# A nanobody against a bacterial GIY-YIG domain-containing protein

Target sequence: MGWTKPRLIAYKGEWFDDSFDHAGPACYELGTGGPKGGRIQWHYVGETRNERGRIACYARNGSHLSDIIDKHLRAGWHLYYRACACSSKEAAKQRQDNLLRRHNYDWNIMLNRDDED

Starting nanobody: DVQLVESGGGLVQPGGSLRLSCAYSGSSGTIRMVDWYRQAPGKERELVAGILRDYRDGADSTNYADSVKGRFTISRDSAKNTVYLQMNSLKPEDTAVYYCNALVLRRRRFKEYWGQGTQVTVSS

Computed backbone of the complex, before any changes:
Amino acid sequence: MGWTKPRLIAYKGEWFDDSFDHAGPACYELGTGGPKGGRIQWHYVGETRNERGRIACYARNGSHLSDIIDKHLRAGWHLYYRACACSSKEAAKQRQDNLLRRHNYDWNIMLNRDDED
Amino acid sequence: DVQLVESGGGLVQPGGSLRLSCAYSGSSGTIRMVDWYRQAPGKERELVAGILRDYRDGADSTNYADSVKGRFTISRDSAKNTVYLQMNSLKPEDTAVYYCNALVLRRRRFKEYWGQGTQVTVSS
Repeated sequence: MGWTKPRLIAYKGEWFDDSFDHAGPACYELGTGGPKGGRIQWHYVGETRNERGRIACYARNGSHLSDIIDKHLRAGWHLYYRACACSSKEAAKQRQDNLLRRHNYDWNIMLNRDDED
Repeated sequence: DVQLVESGGGLVQPGGSLRLSCAYSGSSGTIRMVDWYRQAPGKERELVAGILRDYRDGADSTNYADSVKGRFTISRDSAKNTVYLQMNSLKPEDTAVYYCNALVLRRRRFKEYWGQGTQVTVSS
């Protein structure tokens, strides 16, 4: 199962979260790009048991990523999102773990590092 | 710690050009994003341009404020640990103190560093 097309979900403090219909498990990525999409730099991989709920929470309540997201939005970047729907939370977690093993995600690395290199 | 030193400001006539430099040095850490901001007297500090390095492959992406697109170019020379802002076709409205800002990933957070600023004056 592949990624959805990347979607703009935030710019300059405005969130565009109202068209998400999937309320089940997913593995997802957050990235930055320009106003027309273009090259998106994927920074973060997450998992959730409820995709729609997770995105609404980002928009309304914030997250452990709020400060770094806000810094990128204030610097003029657009926040993009893409996902793979999964059959279970366990499958979503497994996909997340596989992606973290294959790729460097600087926001994930920042959150999990114990020491400065 | 990271240190940022801006240079290249000065007095220039309308239509002229300047190149600003932001040299960065200091302790280890990954500089993720370098931005130029400017602040004119009585105005809020505003974004001018930014350069964001992709952590996966090292490629740079750039963005610009609408007011400077086509006139300003941001670039990086990693060998010199320097980010440049080439400013062409300067207008009196570009008069401001220009500040370099760097985002550095450290430990379980990021840190933001600012330079002291360099004055650009566009005047006859």

The nanobody's CDR2 reaches target E29, R39, Q41 and the stretch around H103 to D106. CDR1 and CDR3 meet the target's helical surface around K71 and D106, while framework residues rest against target A75 and W77.

Numbering is sequential along each chain, and residues are the binder's unless marked as the target's. All structures and effects on binding are computed, and none has been tested experimentally. Each trial alters the template, meaning the best design so far.

## The loops around target D106

Does L105F+R106K+R109I damage binding?

Prediction: It does; binding suffers. F105 keeps leucine's contacts and adds target I68 and W107, while positions 106 and 109 hardly engage before or after. However, D35 and N101 lose their polar bonds to target K71, which may outweigh the extra packing.

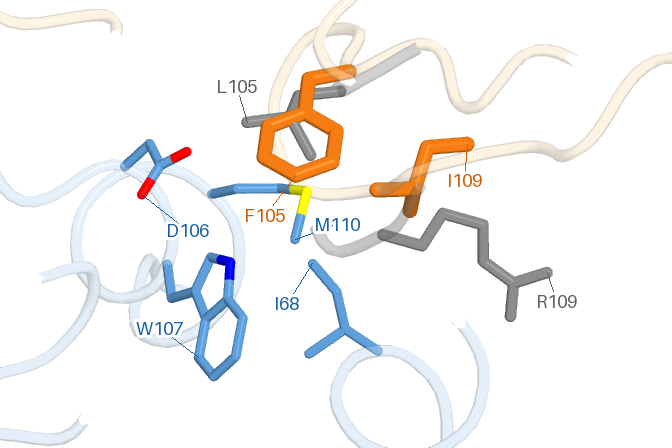
L105F and R109I near target I68, W107 and M110, with old side chains gray, new ones orange and target residues blue. Each close-up shows one of several predicted models, with close polar atoms joined by dashes; the text follows the consensus of the predictions, so the two can differ.

Does Y55W+R56L+R107S undermine what the template does well?

Prediction: Yes, severely. Leucine cannot supply R56's salt bridge to target E29 or its hydrogen bond to target Y105, a likely cost. W55 trades target I109 for Y105, and S107 gives up a marginal contact with target D115.

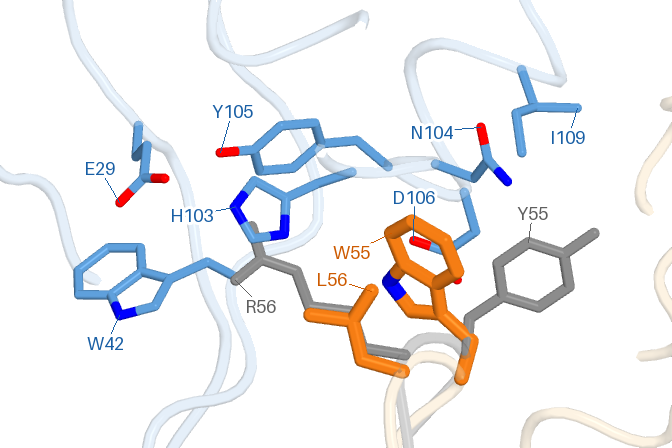
Y55W and R56L near target E29, Y105 and I109.

True or false: N101Y+R108A+R109K binds about as well as the template?

Prediction: False; it binds better and becomes the template. Position 101 switches its hydrogen bond from target K71 to R74. A108 gives up arginine's backbone hydrogen bonds and salt bridge to target D114, settling against target I109 and L111, while K109 has no steady partner. Y55 gains target Y105, and F110 gains target D106 and W107. Closer packing may repay the lost polar bonds, though no single change can be credited.

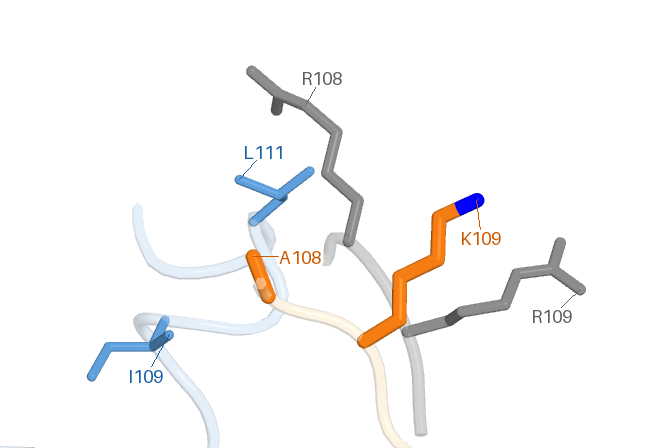
R108A and R109K near target I109 and L111, with the old binder laid onto the new pose.

## The target's helices and the patch around Q41

Does L52S+A108V help or harm binding?

Prediction: It harms it greatly, and no reliable binding position emerges. L52 lay against target Q41, H43, H72 and W77, a patch that small, polar serine probably cannot fill. Branched valine may also crowd target I109 and L111, where alanine fitted.

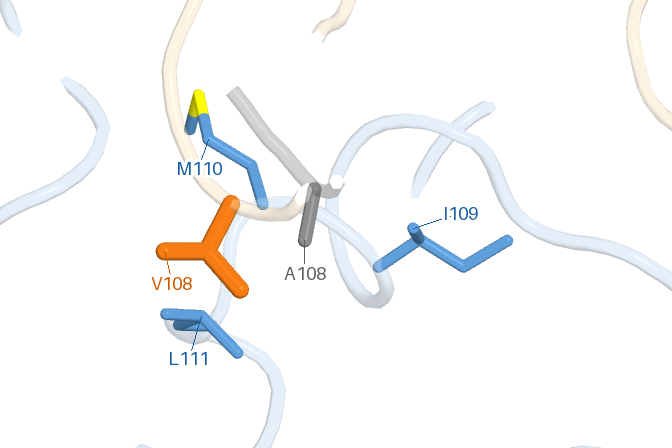
A108V near target I109 and L111, with the variant laid onto the earlier pose.

Is M33N+D57E+Y101W damaging to binding?

Prediction: It is, badly, leaving the nanobody's placement uncertain. Asparagine puts a polar group where M33 met target A75, and tryptophan lacks the hydroxyl of Y101, which bonded to target R74. D57 only grazed target R39. Which change matters most is unclear.

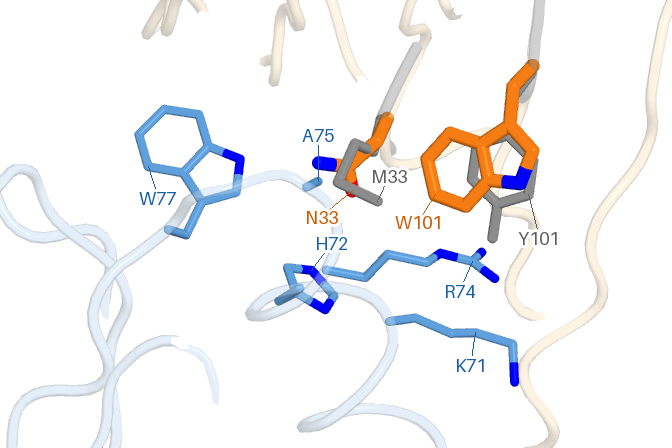
M33N and Y101W near target R74 and A75, with the variant laid onto the earlier pose.

Does Y55G+L103A weaken the template's hold?

Prediction: Yes, drastically, with no dependable arrangement of the complex. Y55 covered target N104, Y105, D106 and I109, and L103 leaned on target I68 and K71. Shrinking both presumably strips packing from two patches at once.

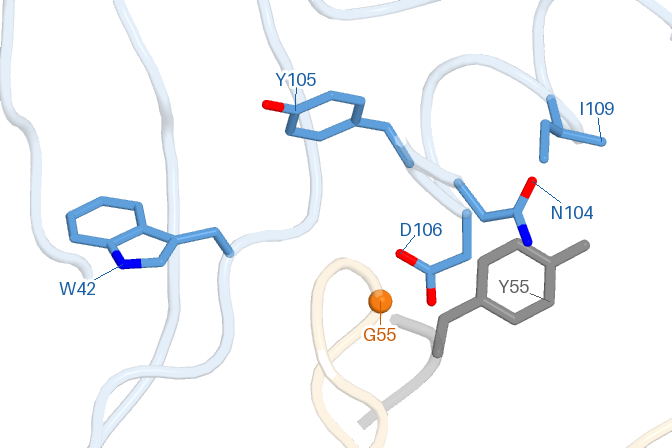
Y55G beside target N104, Y105, D106 and I109.

Y101K+L103M+A108K and the template bind about equally: true or false?

Prediction: False; the variant binds far worse and cannot be placed with confidence. K101 may be repelled by target R74, tyrosine's former partner. K108 brings charge to nonpolar target I109 and L111, and flexible M103 may fit target I68 and K71 less snugly than leucine.

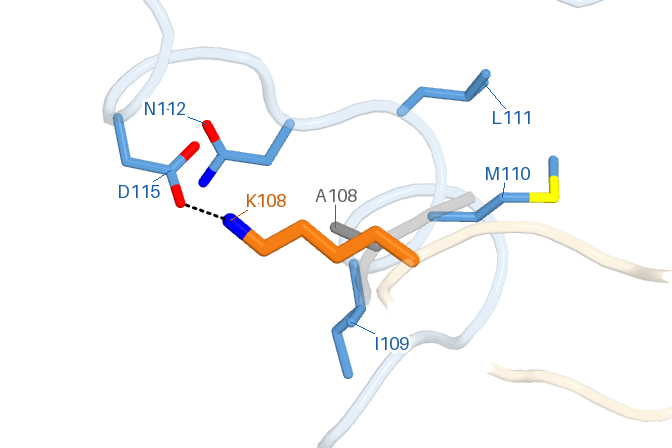
A108K near target I109, L111 and D115.

Plainly, does Y55F+Y101N help or harm?

Prediction: It helps, and this variant becomes the template. F55 keeps target N104, Y105, D106 and I109, so tyrosine's hydroxyl appears dispensable. The restored N101 only brushes target R74, where tyrosine made a hydrogen bond, and E112 loses its salt bridge to target K71. These contacts do not explain the gain.

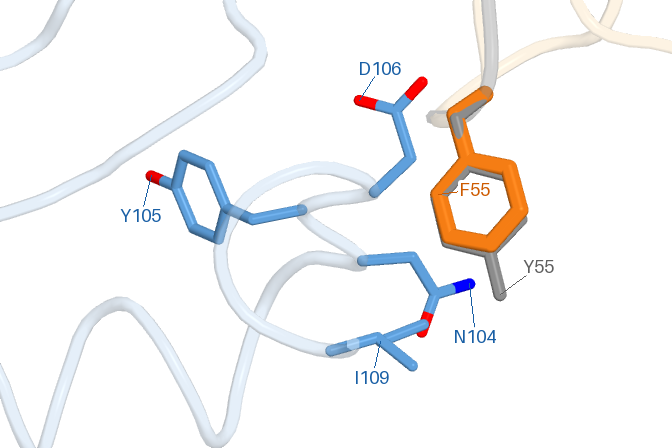
Y55F against target N104, Y105, D106 and I109.

Does binding suffer with M33F+N101F+A108F?

Prediction: It does, heavily, and the bound structure is uncertain. M33 sat against target H72 and A75, N101 near target R74, and A108 against target I109 and R113. Three rigid rings may be too bulky for these spaces.

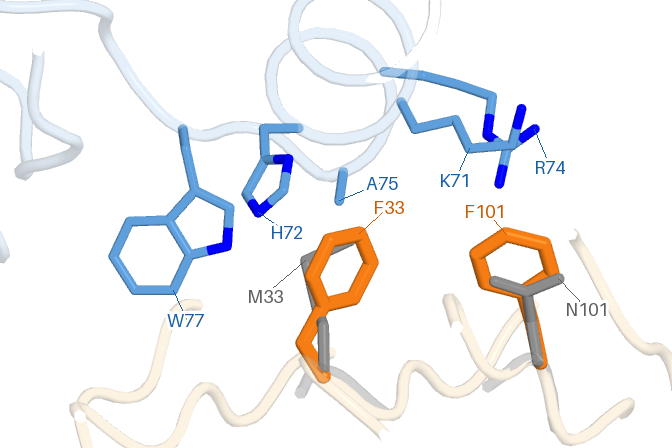
M33F and N101F near target H72, R74 and A75, with the variant laid onto the earlier pose.

Does M33L+F55Y+A108R undercut the template?

Prediction: Yes, sharply. L33 leaves target H72 and A75 for W77, Y55 loses target Y105, and R108 replaces alanine's packing with glancing contacts. Y37 loses its hydrogen bond to target R74, and F110 parts from target D106 and W107. Tyrosine served at 55 in earlier templates, so the other changes may matter more.

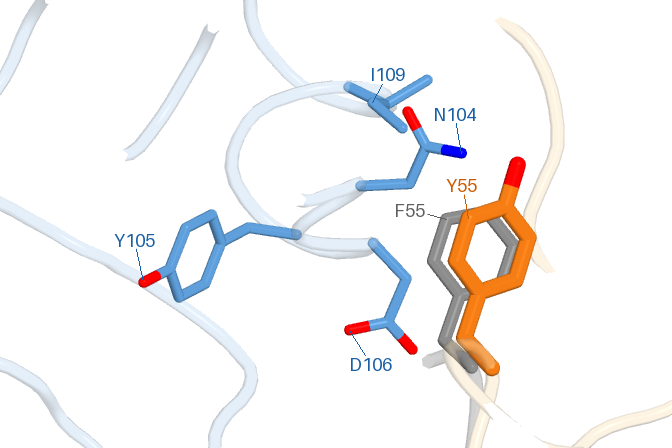
F55Y beside target N104, Y105, D106 and I109.

## CDR2 and target H103 to D106

Is it true that F55N+R56Y binds about as well as the template?

Prediction: No; it binds far worse. N55 gains a hydrogen bond to target D106 but loses target Y105 and I109. Y56 retains only packing against target H103, without the salt bridge to target E29. The new bond seems poor compensation.

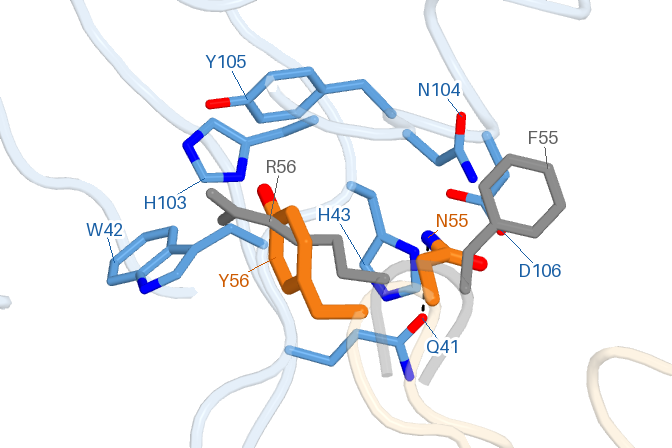
F55N and R56Y near target H103, N104, Y105 and D106.

Is L52Q+F55L+N101K a help or a harm?

Prediction: A serious harm, with no trustworthy bound position. Glutamine makes the contact with target H72 and W77 more polar, leucine removes the ring beside target Y105, and lysine puts positive charge near target R74. Any of these could contribute.

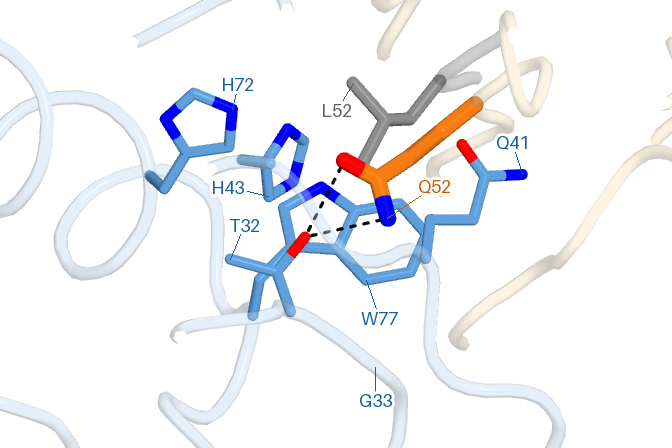
L52Q among target Q41, H43, H72 and W77.

Does F55L+L105W impair binding?

Prediction: It does, greatly. Of phenylalanine's partners, L55 keeps only target D106, and neighboring R56 loses its hydrogen bond to target H103. W105 extends from target D106 to I109 and M110, apparently without making up the loss. Hydrophobicity alone may be insufficient at 55.

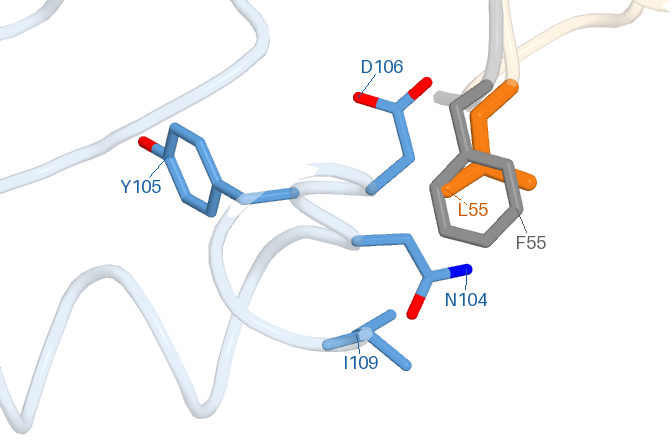
F55L beside target N104, Y105, D106 and I109.

Does R56V+K109R erode the template's grip?

Prediction: Yes, severely. Short, uncharged V56 merely skims target N104, abandoning arginine's contacts with target E29, H103 and Y105. R109 exchanges lysine's contact with target D115 for a faint one with D117. The loss at 56 looks the likelier cause.

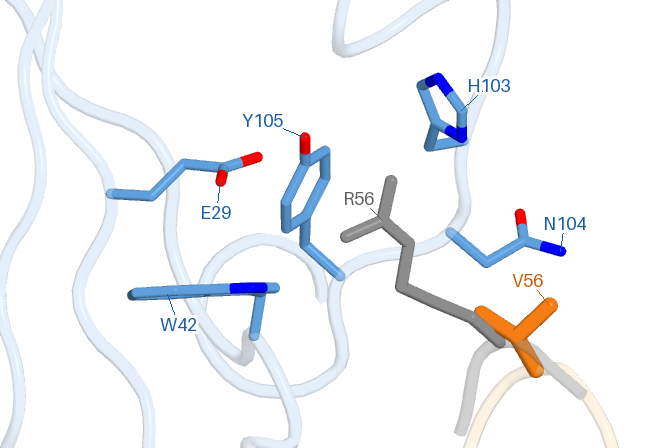
R56V near target E29, H103 and Y105.

True or false: R32G+F55I matches the template?

Prediction: False; it binds much worse. Glycine removes R32's salt bridge to target D106, and I55 keeps target N104 and D106 but misses Y105 and I109. Charge pairing and packing probably weaken together on this patch.

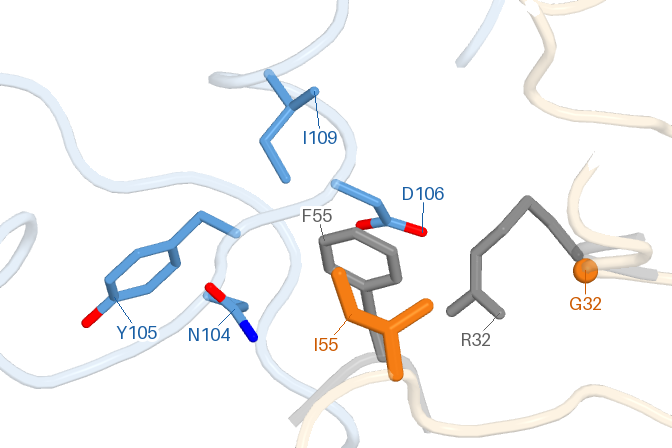
F55I and R32G near target Y105, D106 and I109.

Does F55N+R56E+A108R aid or hurt binding?

Prediction: It hurts badly. N55 and E56 hydrogen-bond to target N104, and R108 trades alanine's packing for a salt bridge to target D117. Yet both CDR2 residues lose target Y105, and E56 carries the same charge as arginine's former partner, target E29. The new polar bonds apparently cannot replace those contacts.

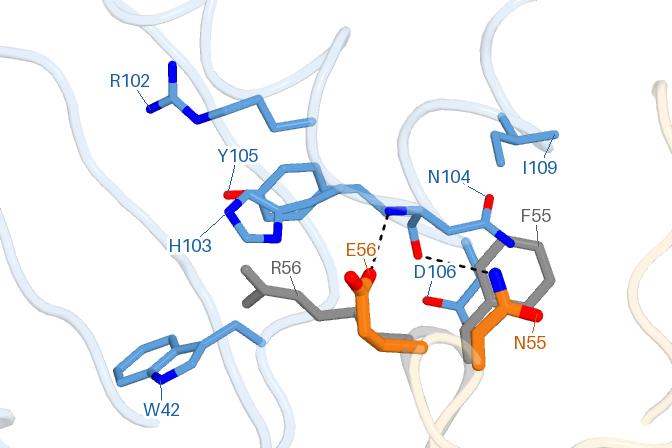
F55N and R56E near target H103, N104 and Y105.

Does R56F+N101E damage binding?

Prediction: It does, severely, and no convincing complex forms. Phenylalanine can neither pair with target E29 nor hydrogen-bond to target H103 as arginine did. Glutamate at 101 might attract nearby target R74, but there is no reliable structure to support that.

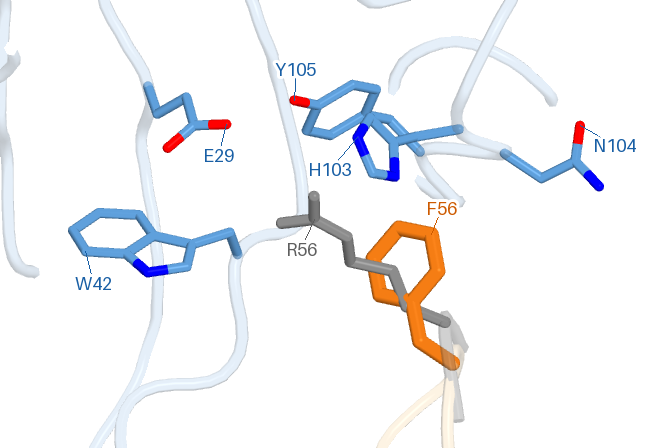
R56F near target E29, H103 and Y105.

## The whole interface

The best design carries Y55F+R108A+R109K, with position 101 back to asparagine. It is predicted to bind far better than the starting nanobody, through a confidently modeled interface.

Final sequence: DVQLVESGGGLVQPGGSLRLSCAYSGSSGTIRMVDWYRQAPGKERELVAGILRDFRDGADSTNYADSVKGRFTISRDSAKNTVYLQMNSLKPEDTAVYYCNALVLRRAKFKEYWGQGTQVTVSS

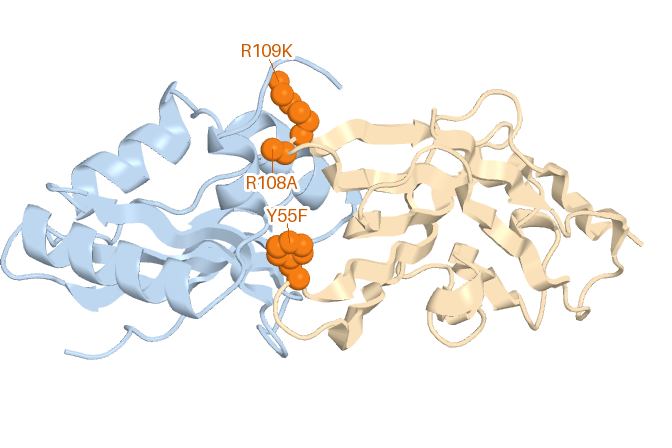
The final complex, with the target pale blue, the binder pale orange and side chains that differ from the start as orange spheres.

What does this target want from a binder?

Every trial combines changes, so preferences at single positions are inferences. In CDR2, the predictions favor arginine at 56, which pairs with target E29 while lying along target H103 and Y105. Every variant replacing it fares far worse. They also favor phenylalanine at 55, with tyrosine workable, and leucine at 52 against target Q41, H43, H72 and W77.

In CDR3, they favor small alanine at 108 beside target I109, with L103 and F110 supplying hydrophobic packing around target I68. In CDR1, they favor keeping M33 against target H72 and A75, and R32 paired with target D106. Further salt bridges join D54 and D57 to target R39, K111 to target D117, and E112 to target R74.

The predictions disfavor combinations with polar residues at 52, nonaromatic residues or tryptophan at 55, large rings at 105, or charge at 101. Added contacts elsewhere do not rescue variants that give up the CDR2 packing and its salt bridge to target E29.